Scientist: The target is a transcriptional regulator from Thermodesulfobacteriota, or possibly one domain of it.

Target sequence: MSQRAVEHCIGRLITDDQFRRMAGVSLSRACLQAGIDLTPAEINLLSLLDLGSLAQVSLCLDPGLHRTARRVGQ

Starting minibinder: SNKIKKAIKLLAEQFKKLLEKLKKEGSETAKRIAFYFMIVLNAILAELAEEADDPELLRLFRRAQRALAYYFRDFLESSEEEEEEDE

Computed backbone of the complex, before any changes:
């Protein structure tokens, strides 16, 4: 398991509307398409996040924070 | 500015709520997920603080960072107590 991959996924869920919407359907599929390699246990635990609340955060953030999420994922 | 304050509060609330759910899991993976989430949130707060021009916002960022650390420490201590009770 990679710390980098988990951080990348979390950052995308907070700041990336398209990724977050896909994750609402299937986090596993969203990660696969984004090239984020997570274990089933990590996916299950991250699925506990309230994506609706994260969407509200994203609406409140300036575009610059999308860069921060990208950097964290790298 | 009011949007940023709302975002800070929502991030801290989400972290606390996630920790409550992860506490039930009790696994090393859950502890790692909690720690990584805190790292990401601190990075976002740091970016917001870097762009802040308002002393009130800077105080809110520092307060939020301390709250995240407090929630995480409380989460770890609670997980240790549950392990002892299971023994």
């Amino acid at each position: 398991m990679s710390q980098r991959a988990v951080e990348h996924c979390i950052g995308r869920l907070i700041t990336d509307d398209q990724f977050r919407r896909m994750a609402g359907v299937s986090l596993s599929r969203a990660c696969l398409q984004a090239g984020i390699d997570l274990t089933p246990a990590e996916i299950n635990l991250l699925s506990l996040l309230d994506l609706g609340s994260l969407a509200q955060v994203s609406l409140c953030l300036d575009p610059g924070l999308h860069r921060t999420a990208r950097r964290v994922g790298q | 500015s009011n949007k940023i304050k709302k975002a800070i509060k929502l991030l801290a609330e989400q972290f606390k709520k996630l920790l409550e759910k992860l506490k039930k899991e009790g696994s090393e993976t859950a502890k790692r997920i909690a720690f990584y989430f805190m790292i990401v949130l601190n990075a976002i707060l740091a970016e917001l603080a870097e762009e802040a021009d308002d002393p009130e916002l800077l105080r809110l960022f520092r307060r939020a960072q301390r709250a995240l650390a407090y929630y995480f420490r409380d989460f770890l201590e609670s997980s240790e107590e549950e392990e002892e009770e299971d023994e």

Colleague: Every effect on binding here comes from computer modelling, as does every structure; none is measured.

Scientist: What does Leu18→Phe + Tyr36→Ala do in the first round?

Colleague: It comes out ahead in the prediction and becomes the running best. On binder helix 1, Phe18 lays a larger hydrophobic surface against the same target residues, Leu48 and Leu49. On helix 2, Ala36 keeps the target's Val6 but gives up its Gln3. Better filling at 18 or less crowding at 36 could be responsible.

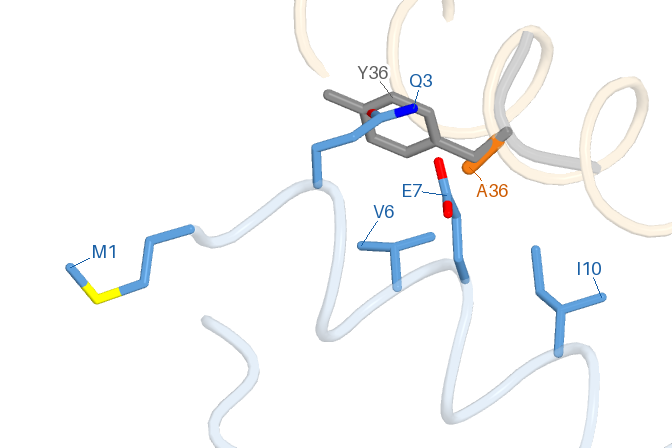
Tyr36→Ala near target Gln3 and Val6, with the old side chain gray, the new one orange and target residues blue. In every panel, a dashed line is a polar contact in that particular model; the text goes by what most predictions agree on, which may be fewer bonds.

Scientist: Next, Gln14→Glu + Thr29→Leu + Ile39→Asn?

Colleague: The modelled interaction gets stronger, so all three carry forward. Glu14 trades a hydrogen bond to target Ser53 for one to the backbone of target Asp50, despite their like charges. On helix 2, Leu29 offers a greasier surface to the target's Ala41, Glu42 and Leu45, while Asn39 hydrogen-bonds to its Glu7, which isoleucine only rested against. Their separate contributions are unknown.

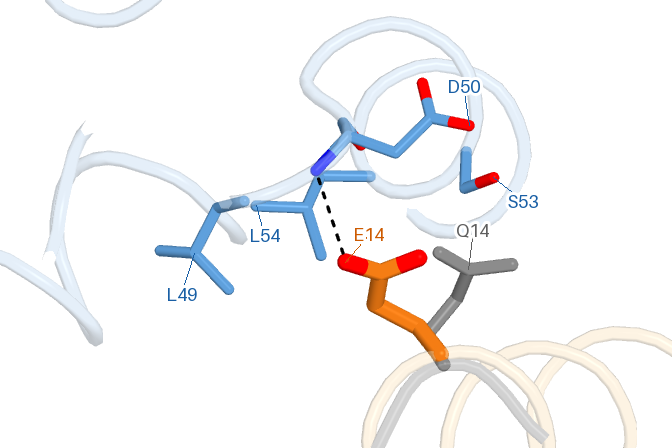
Gln14→Glu beside target Asp50 and Ser53.

Scientist: How about Lys6→Leu + Glu25→Trp + Phe37→Trp?

Colleague: That underperforms the running best in silico. Leu6 and Trp25, on helix 1, retain target Cys60 and Leu45 respectively. Trp37, on helix 2, keeps the target's Ile10 and Leu49 and adds its Ile14 and Leu54. The contacts don't explain the setback, though tryptophan may be too bulky for that hydrophobic patch.

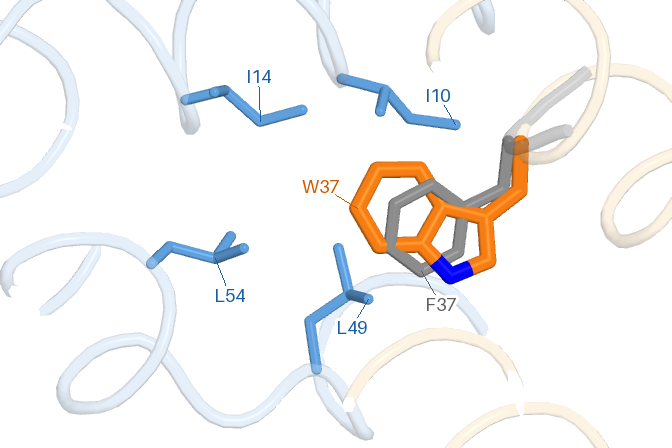
Phe37→Trp among target Ile10, Ile14, Leu49 and Leu54.

Scientist: And Ile4→Phe + Leu11→Ile + Glu14→Lys + Leu48→Pro?

Colleague: These come out behind in the prediction. Phe4 loses a faint contact with target Cys60, Ile11 keeps target Val57, and Lys14 hydrogen-bonds to target Ser53 instead of the Asp50 backbone. Pro48 still meets target Leu65, but proline lacks a backbone amide hydrogen and may disturb helix 2.

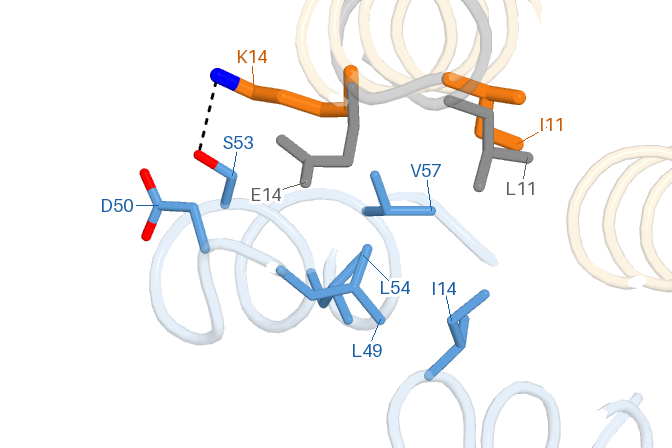
Glu14→Lys and Leu11→Ile near target Asp50, Ser53 and Val57.

Scientist: What happens with Glu25→His + Glu51→Arg?

Colleague: The prediction is about level, so neither is kept. His25 sits against target Leu45 as glutamate did. On helix 2, Glu51 only grazed target Leu65, and Arg51 finds no stable partner in this model.

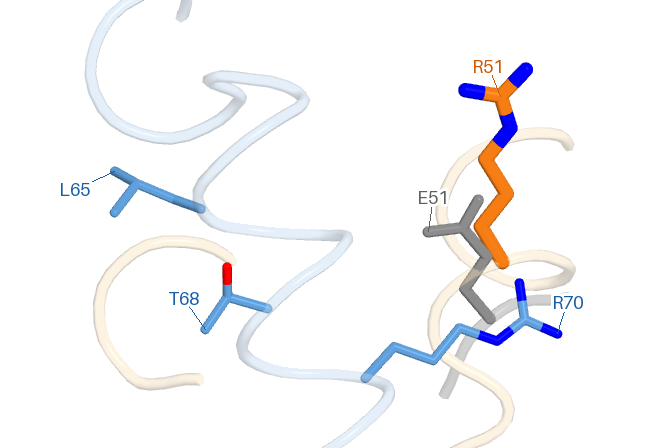
Glu51→Arg near target Leu65 and Thr68.

Scientist: Then Ala30→Val + Phe35→Tyr + Phe37→Val + Leu41→Asn, all on helix 2?

Colleague: The modelled interaction gets much weaker. Val37 loses target Leu49 and scarcely reaches target Ile10, plausibly leaving a hollow where the ring was, although the binder's Phe15 now meets both. Val30 and Asn41 lose light contacts with the target's Leu45 and Ile14, while Tyr35 still skims its Gln3. Polar Asn41 might also loosen the binder's fold.

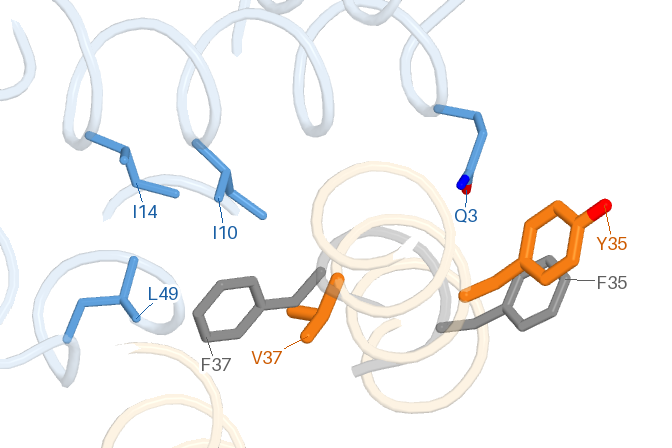
Phe37→Val and Phe35→Tyr with target Gln3, Ile10 and Leu49.

Scientist: Where does Phe18→Tyr + Arg32→Leu + Glu47→Lys land?

Colleague: Roughly even with the running best in silico, and it isn't adopted. Tyr18 keeps the target's Leu48 and Leu49 and hydrogen-bonds to its Leu45 backbone, so an aromatic ring with a hydroxyl seems tolerable. On helix 2, Leu32 settles against target Met1, while Lys47 loses target Thr68. Gains and losses may cancel.

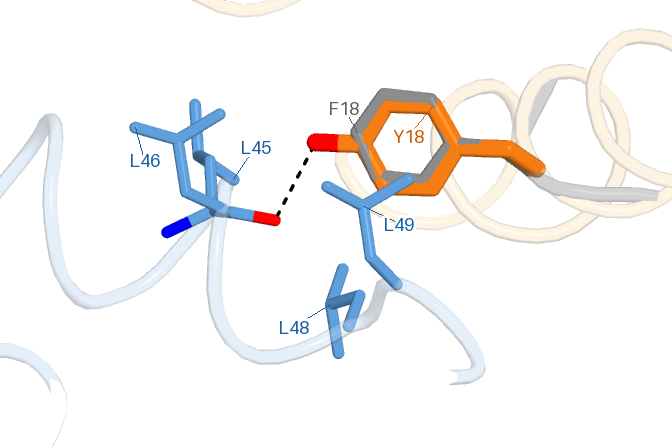
Phe18→Tyr beside target Leu45, Leu48 and Leu49.

Scientist: What about Glu25→Phe + Phe35→Leu?

Colleague: The modelled interaction hardly changes, and the running best stays. Phe25 reaches target Leu48 as well as Leu45, and Leu35 remains marginal at target Gln3. Extra hydrophobic surface at 25 brings no evident benefit here.

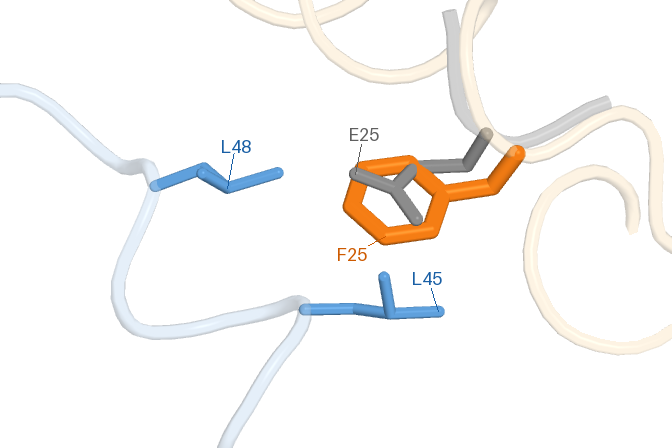
Glu25→Phe next to target Leu45 and Leu48.

Scientist: And the pair Leu11→Asn + Phe37→Trp?

Colleague: It falls far behind in the prediction. Leu11 lay against target Val57, which the polar asparagine only brushes. Trp37 gains the target's Ile14 and Leu54 but loses its Leu49, and binder Glu14 lets go of target Asp50. Both tryptophan variants fare poorly, but the steeper drop here may reflect losing hydrophobic contact at 11.

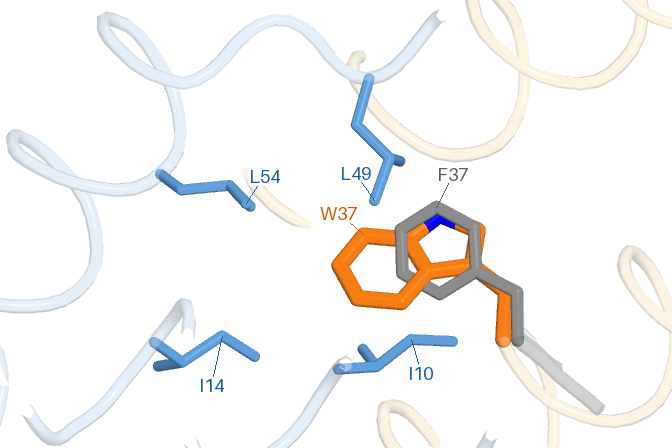
Phe37→Trp with target Ile10, Ile14, Leu49 and Leu54.

Scientist: Does Glu25→His + Leu48→Ile shift anything?

Colleague: It performs about the same in silico and is set aside. His25 touches the target's Leu45 and Leu48. The binder's Ile48 preserves the contact with target Leu65, as one might expect from a similarly sized hydrophobic residue.

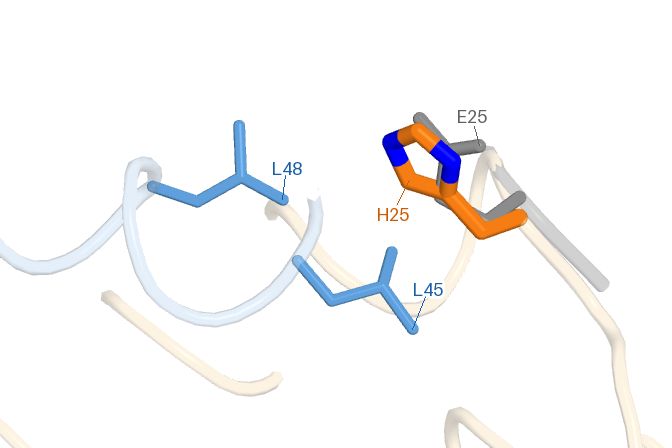
Glu25→His alongside target Leu45 and Leu48.

Scientist: How does Leu11→Phe + Phe37→Leu fare?

Colleague: The modelled interaction weakens. Phe11 gains nothing beyond target Val57, while Leu37 keeps target Ile10 but no longer reaches target Leu49. Binder Lys6 also leaves target Cys60. Hydrophobicity alone seems insufficient; shape probably matters at one or both positions.

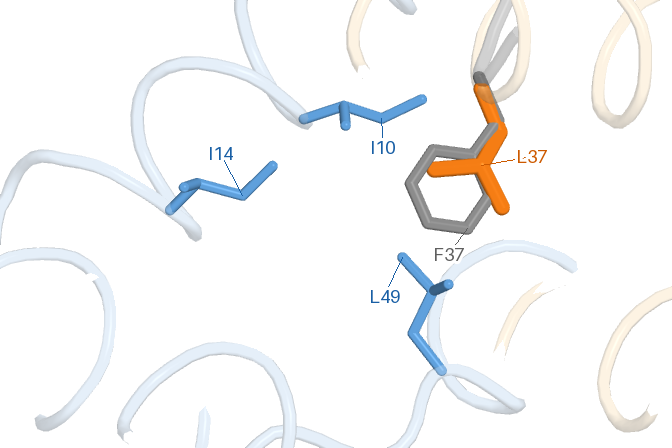
Phe37→Leu near target Ile10, Ile14 and Leu49.

Scientist: Next is Glu14→Lys + Glu25→Val + Arg32→Phe + Phe35→Leu.

Colleague: That underperforms badly in silico. Lys14 again swaps the target's Asp50 backbone for its Ser53, even though a positive charge might seem suited to aspartate. Phe32 rests on target Ser2, Gln3 and Val6, Val25 and Leu35 keep their predecessors' contacts, and binder Lys6 loses target Cys60. Lysine at 14 is a suspect, but the size of the drop is unexplained.

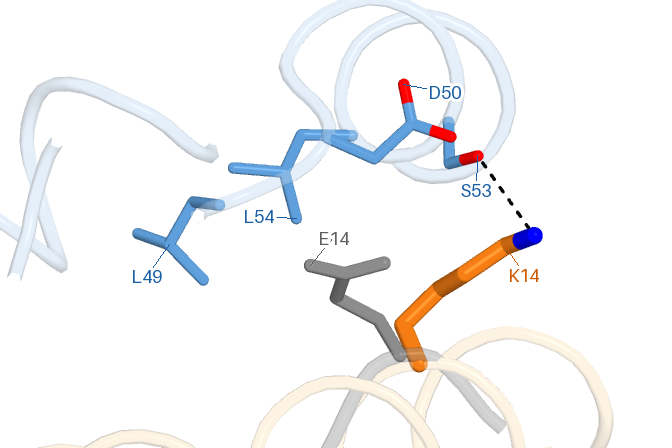
Glu14→Lys near target Asp50 and Ser53.

Scientist: What of Leu11→Met + Glu14→Arg + Lys17→Ser + Val40→Ala?

Colleague: The prediction puts it behind. Met11 adds target Leu61, and Arg14 hydrogen-bonds to target Ser53 and Gln56. However, Ser17 on helix 1 forfeits lysine's salt bridge to target Asp50, so neither 14 nor 17 holds that residue. The smaller Ala40 on helix 2 also loses target Glu7. These losses may outweigh the additions.

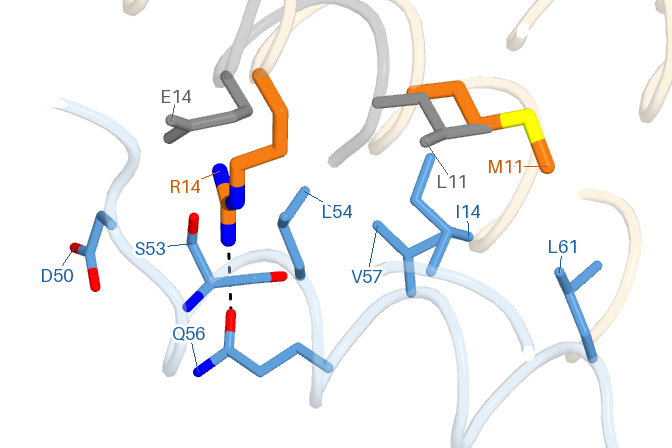
Glu14→Arg and Leu11→Met near target Asp50, Ser53, Gln56, Val57 and Leu61.

Scientist: And Lys3→Phe + Ala30→Val + Glu47→Asn + Glu51→Ile?

Colleague: It's essentially a tie in the prediction, so nothing carries forward. Phe3, early in helix 1, meets target Cys60 as lysine did, and Val30 sits more firmly on target Leu45. Asn47 and Ile51 give up the target's Thr68 and Leu65, suggesting those glutamates contribute little.

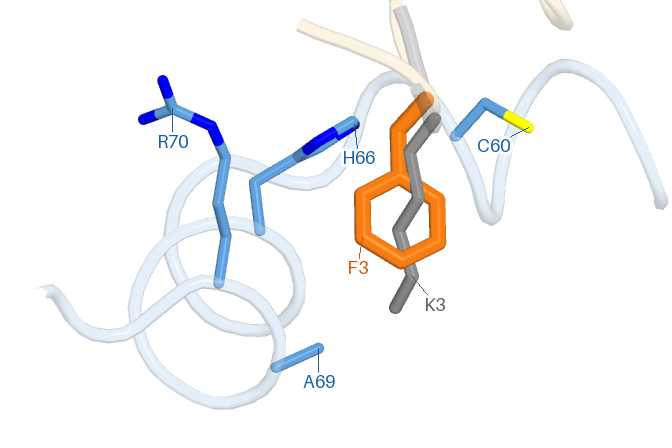
Lys3→Phe beside target Cys60.

Scientist: What follows from Lys3→Arg + Lys21→Leu + Ile44→Arg + Glu51→Gln?

Colleague: A weaker modelled interaction. Leu21, on helix 1, cannot make lysine's hydrogen bond to the target's Leu48 backbone. Arg44, on helix 2, brings charge to a hydrophobic site and loses target Ile14 and Ala69. Either could be costly. Arg3 loosens from target Cys60, and Gln51 has no lasting contact.

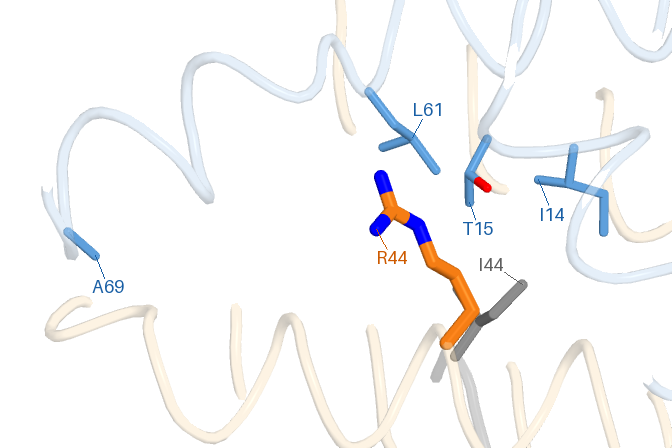
Ile44→Arg near target Ile14, Leu61 and Ala69.

Scientist: How about Ile8→Val + Lys9→Glu + Glu51→Arg + Phe61→Val?

Colleague: This outperforms in silico and becomes the running best. Arg51 now forms a salt bridge with target Asp62 and leans on target Leu65. Positions 8 and 9 on helix 1, and 61 on helix 3, have no stable target contact before or after. Binder Val40 gains target Val72, and binder Ile44 shifts from target Ile14 to Leu61. Since Arg51 showed no benefit alongside His25, the other substitutions may help position it.

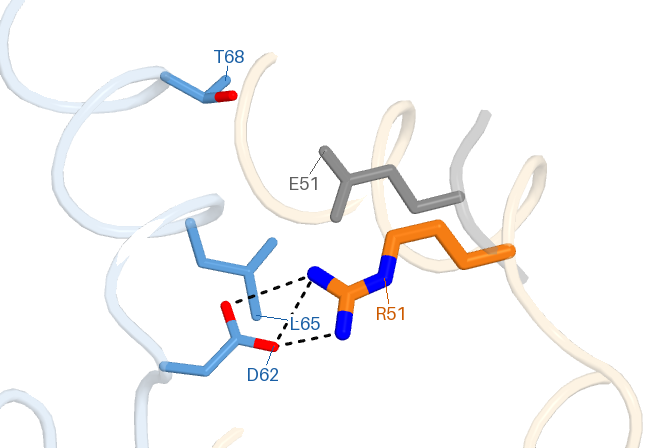
Glu51→Arg with target Asp62, Leu65 and Thr68.

Scientist: What does Lys6→Arg + Glu25→His do from there?

Colleague: The prediction barely moves, and neither is kept. Arg6 loses target Cys60, while His25 again stays on target Leu45. That contact at 6 appears dispensable.

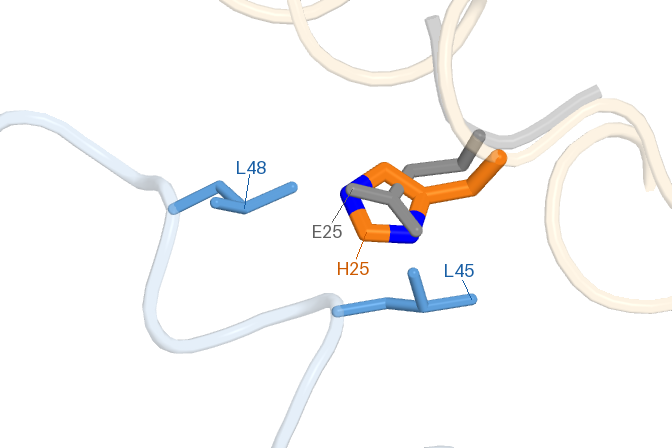
Glu25→His near target Leu45 and Leu48.

Scientist: And Asn42→Leu + Ala43→Arg + Leu48→Ile on helix 2?

Colleague: The modelled interaction is much the same, leaving the running best in place. Leu42, like asparagine, doesn't engage the target. The longer Arg43 reaches target Val72, which alanine only grazed, and Ile48 again keeps target Leu65. These positions seem accommodating.

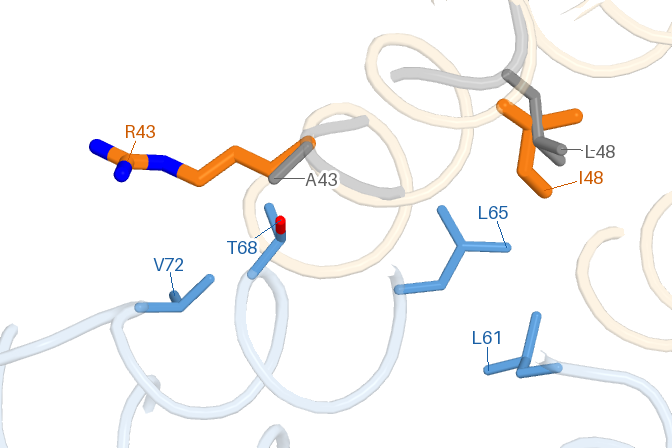
Ala43→Arg and Leu48→Ile near target Leu65, Thr68 and Val72.

Scientist: Which design is best overall?

Colleague: The one from round sixteen, which also carries the substitutions from rounds one and two. It comes out far ahead of the start in the prediction, with a confidently modelled interface.

Final sequence: SNKIKKAVELLAEEFKKFLEKLKKEGSELAKRIAFAFMNVLNAILAELAERADDPELLRLVRRAQRALAYYFRDFLESSEEEEEEDE

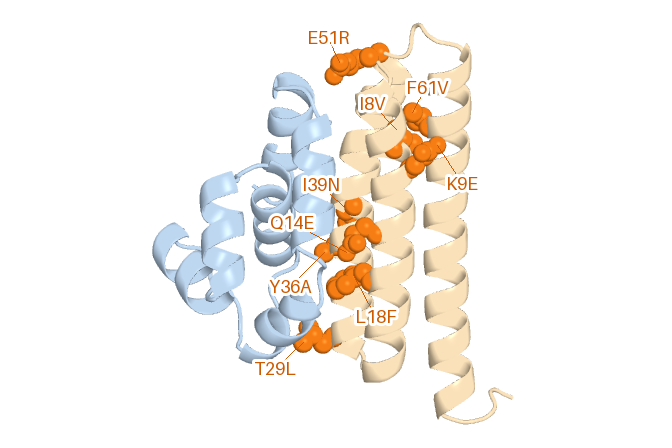
The final complex, with the target pale blue, the binder pale orange and side chains differing from the start as orange spheres.

Scientist: So what does this target want from a binder?

Colleague: The predictions favor two helices with well-fitted hydrophobic side chains, though substitutions came in groups, so individual roles are inferred. Binder Phe37 covers target Ile10 and Leu49, Leu11 meets target Val57, and an aromatic at 18 covers target Leu48 and Leu49. Leu29 and Ile33 lie against target Leu45, with a small residue at binder 36 and hydrophobic ones at 40, 44 and 48.

Around these, the predictions favor placed polar partners: binder Glu14 and Lys17 at target Asp50, Lys21 at the target's Leu48 backbone, Asn39 at target Glu7, and Arg51 where it can reach target Asp62. Binder position 25 tolerates histidine or phenylalanine without gain. The predictions argue against resizing Phe37, replacing Leu11, especially with a polar residue, positive charge at 14 or 44, and proline in helix 2.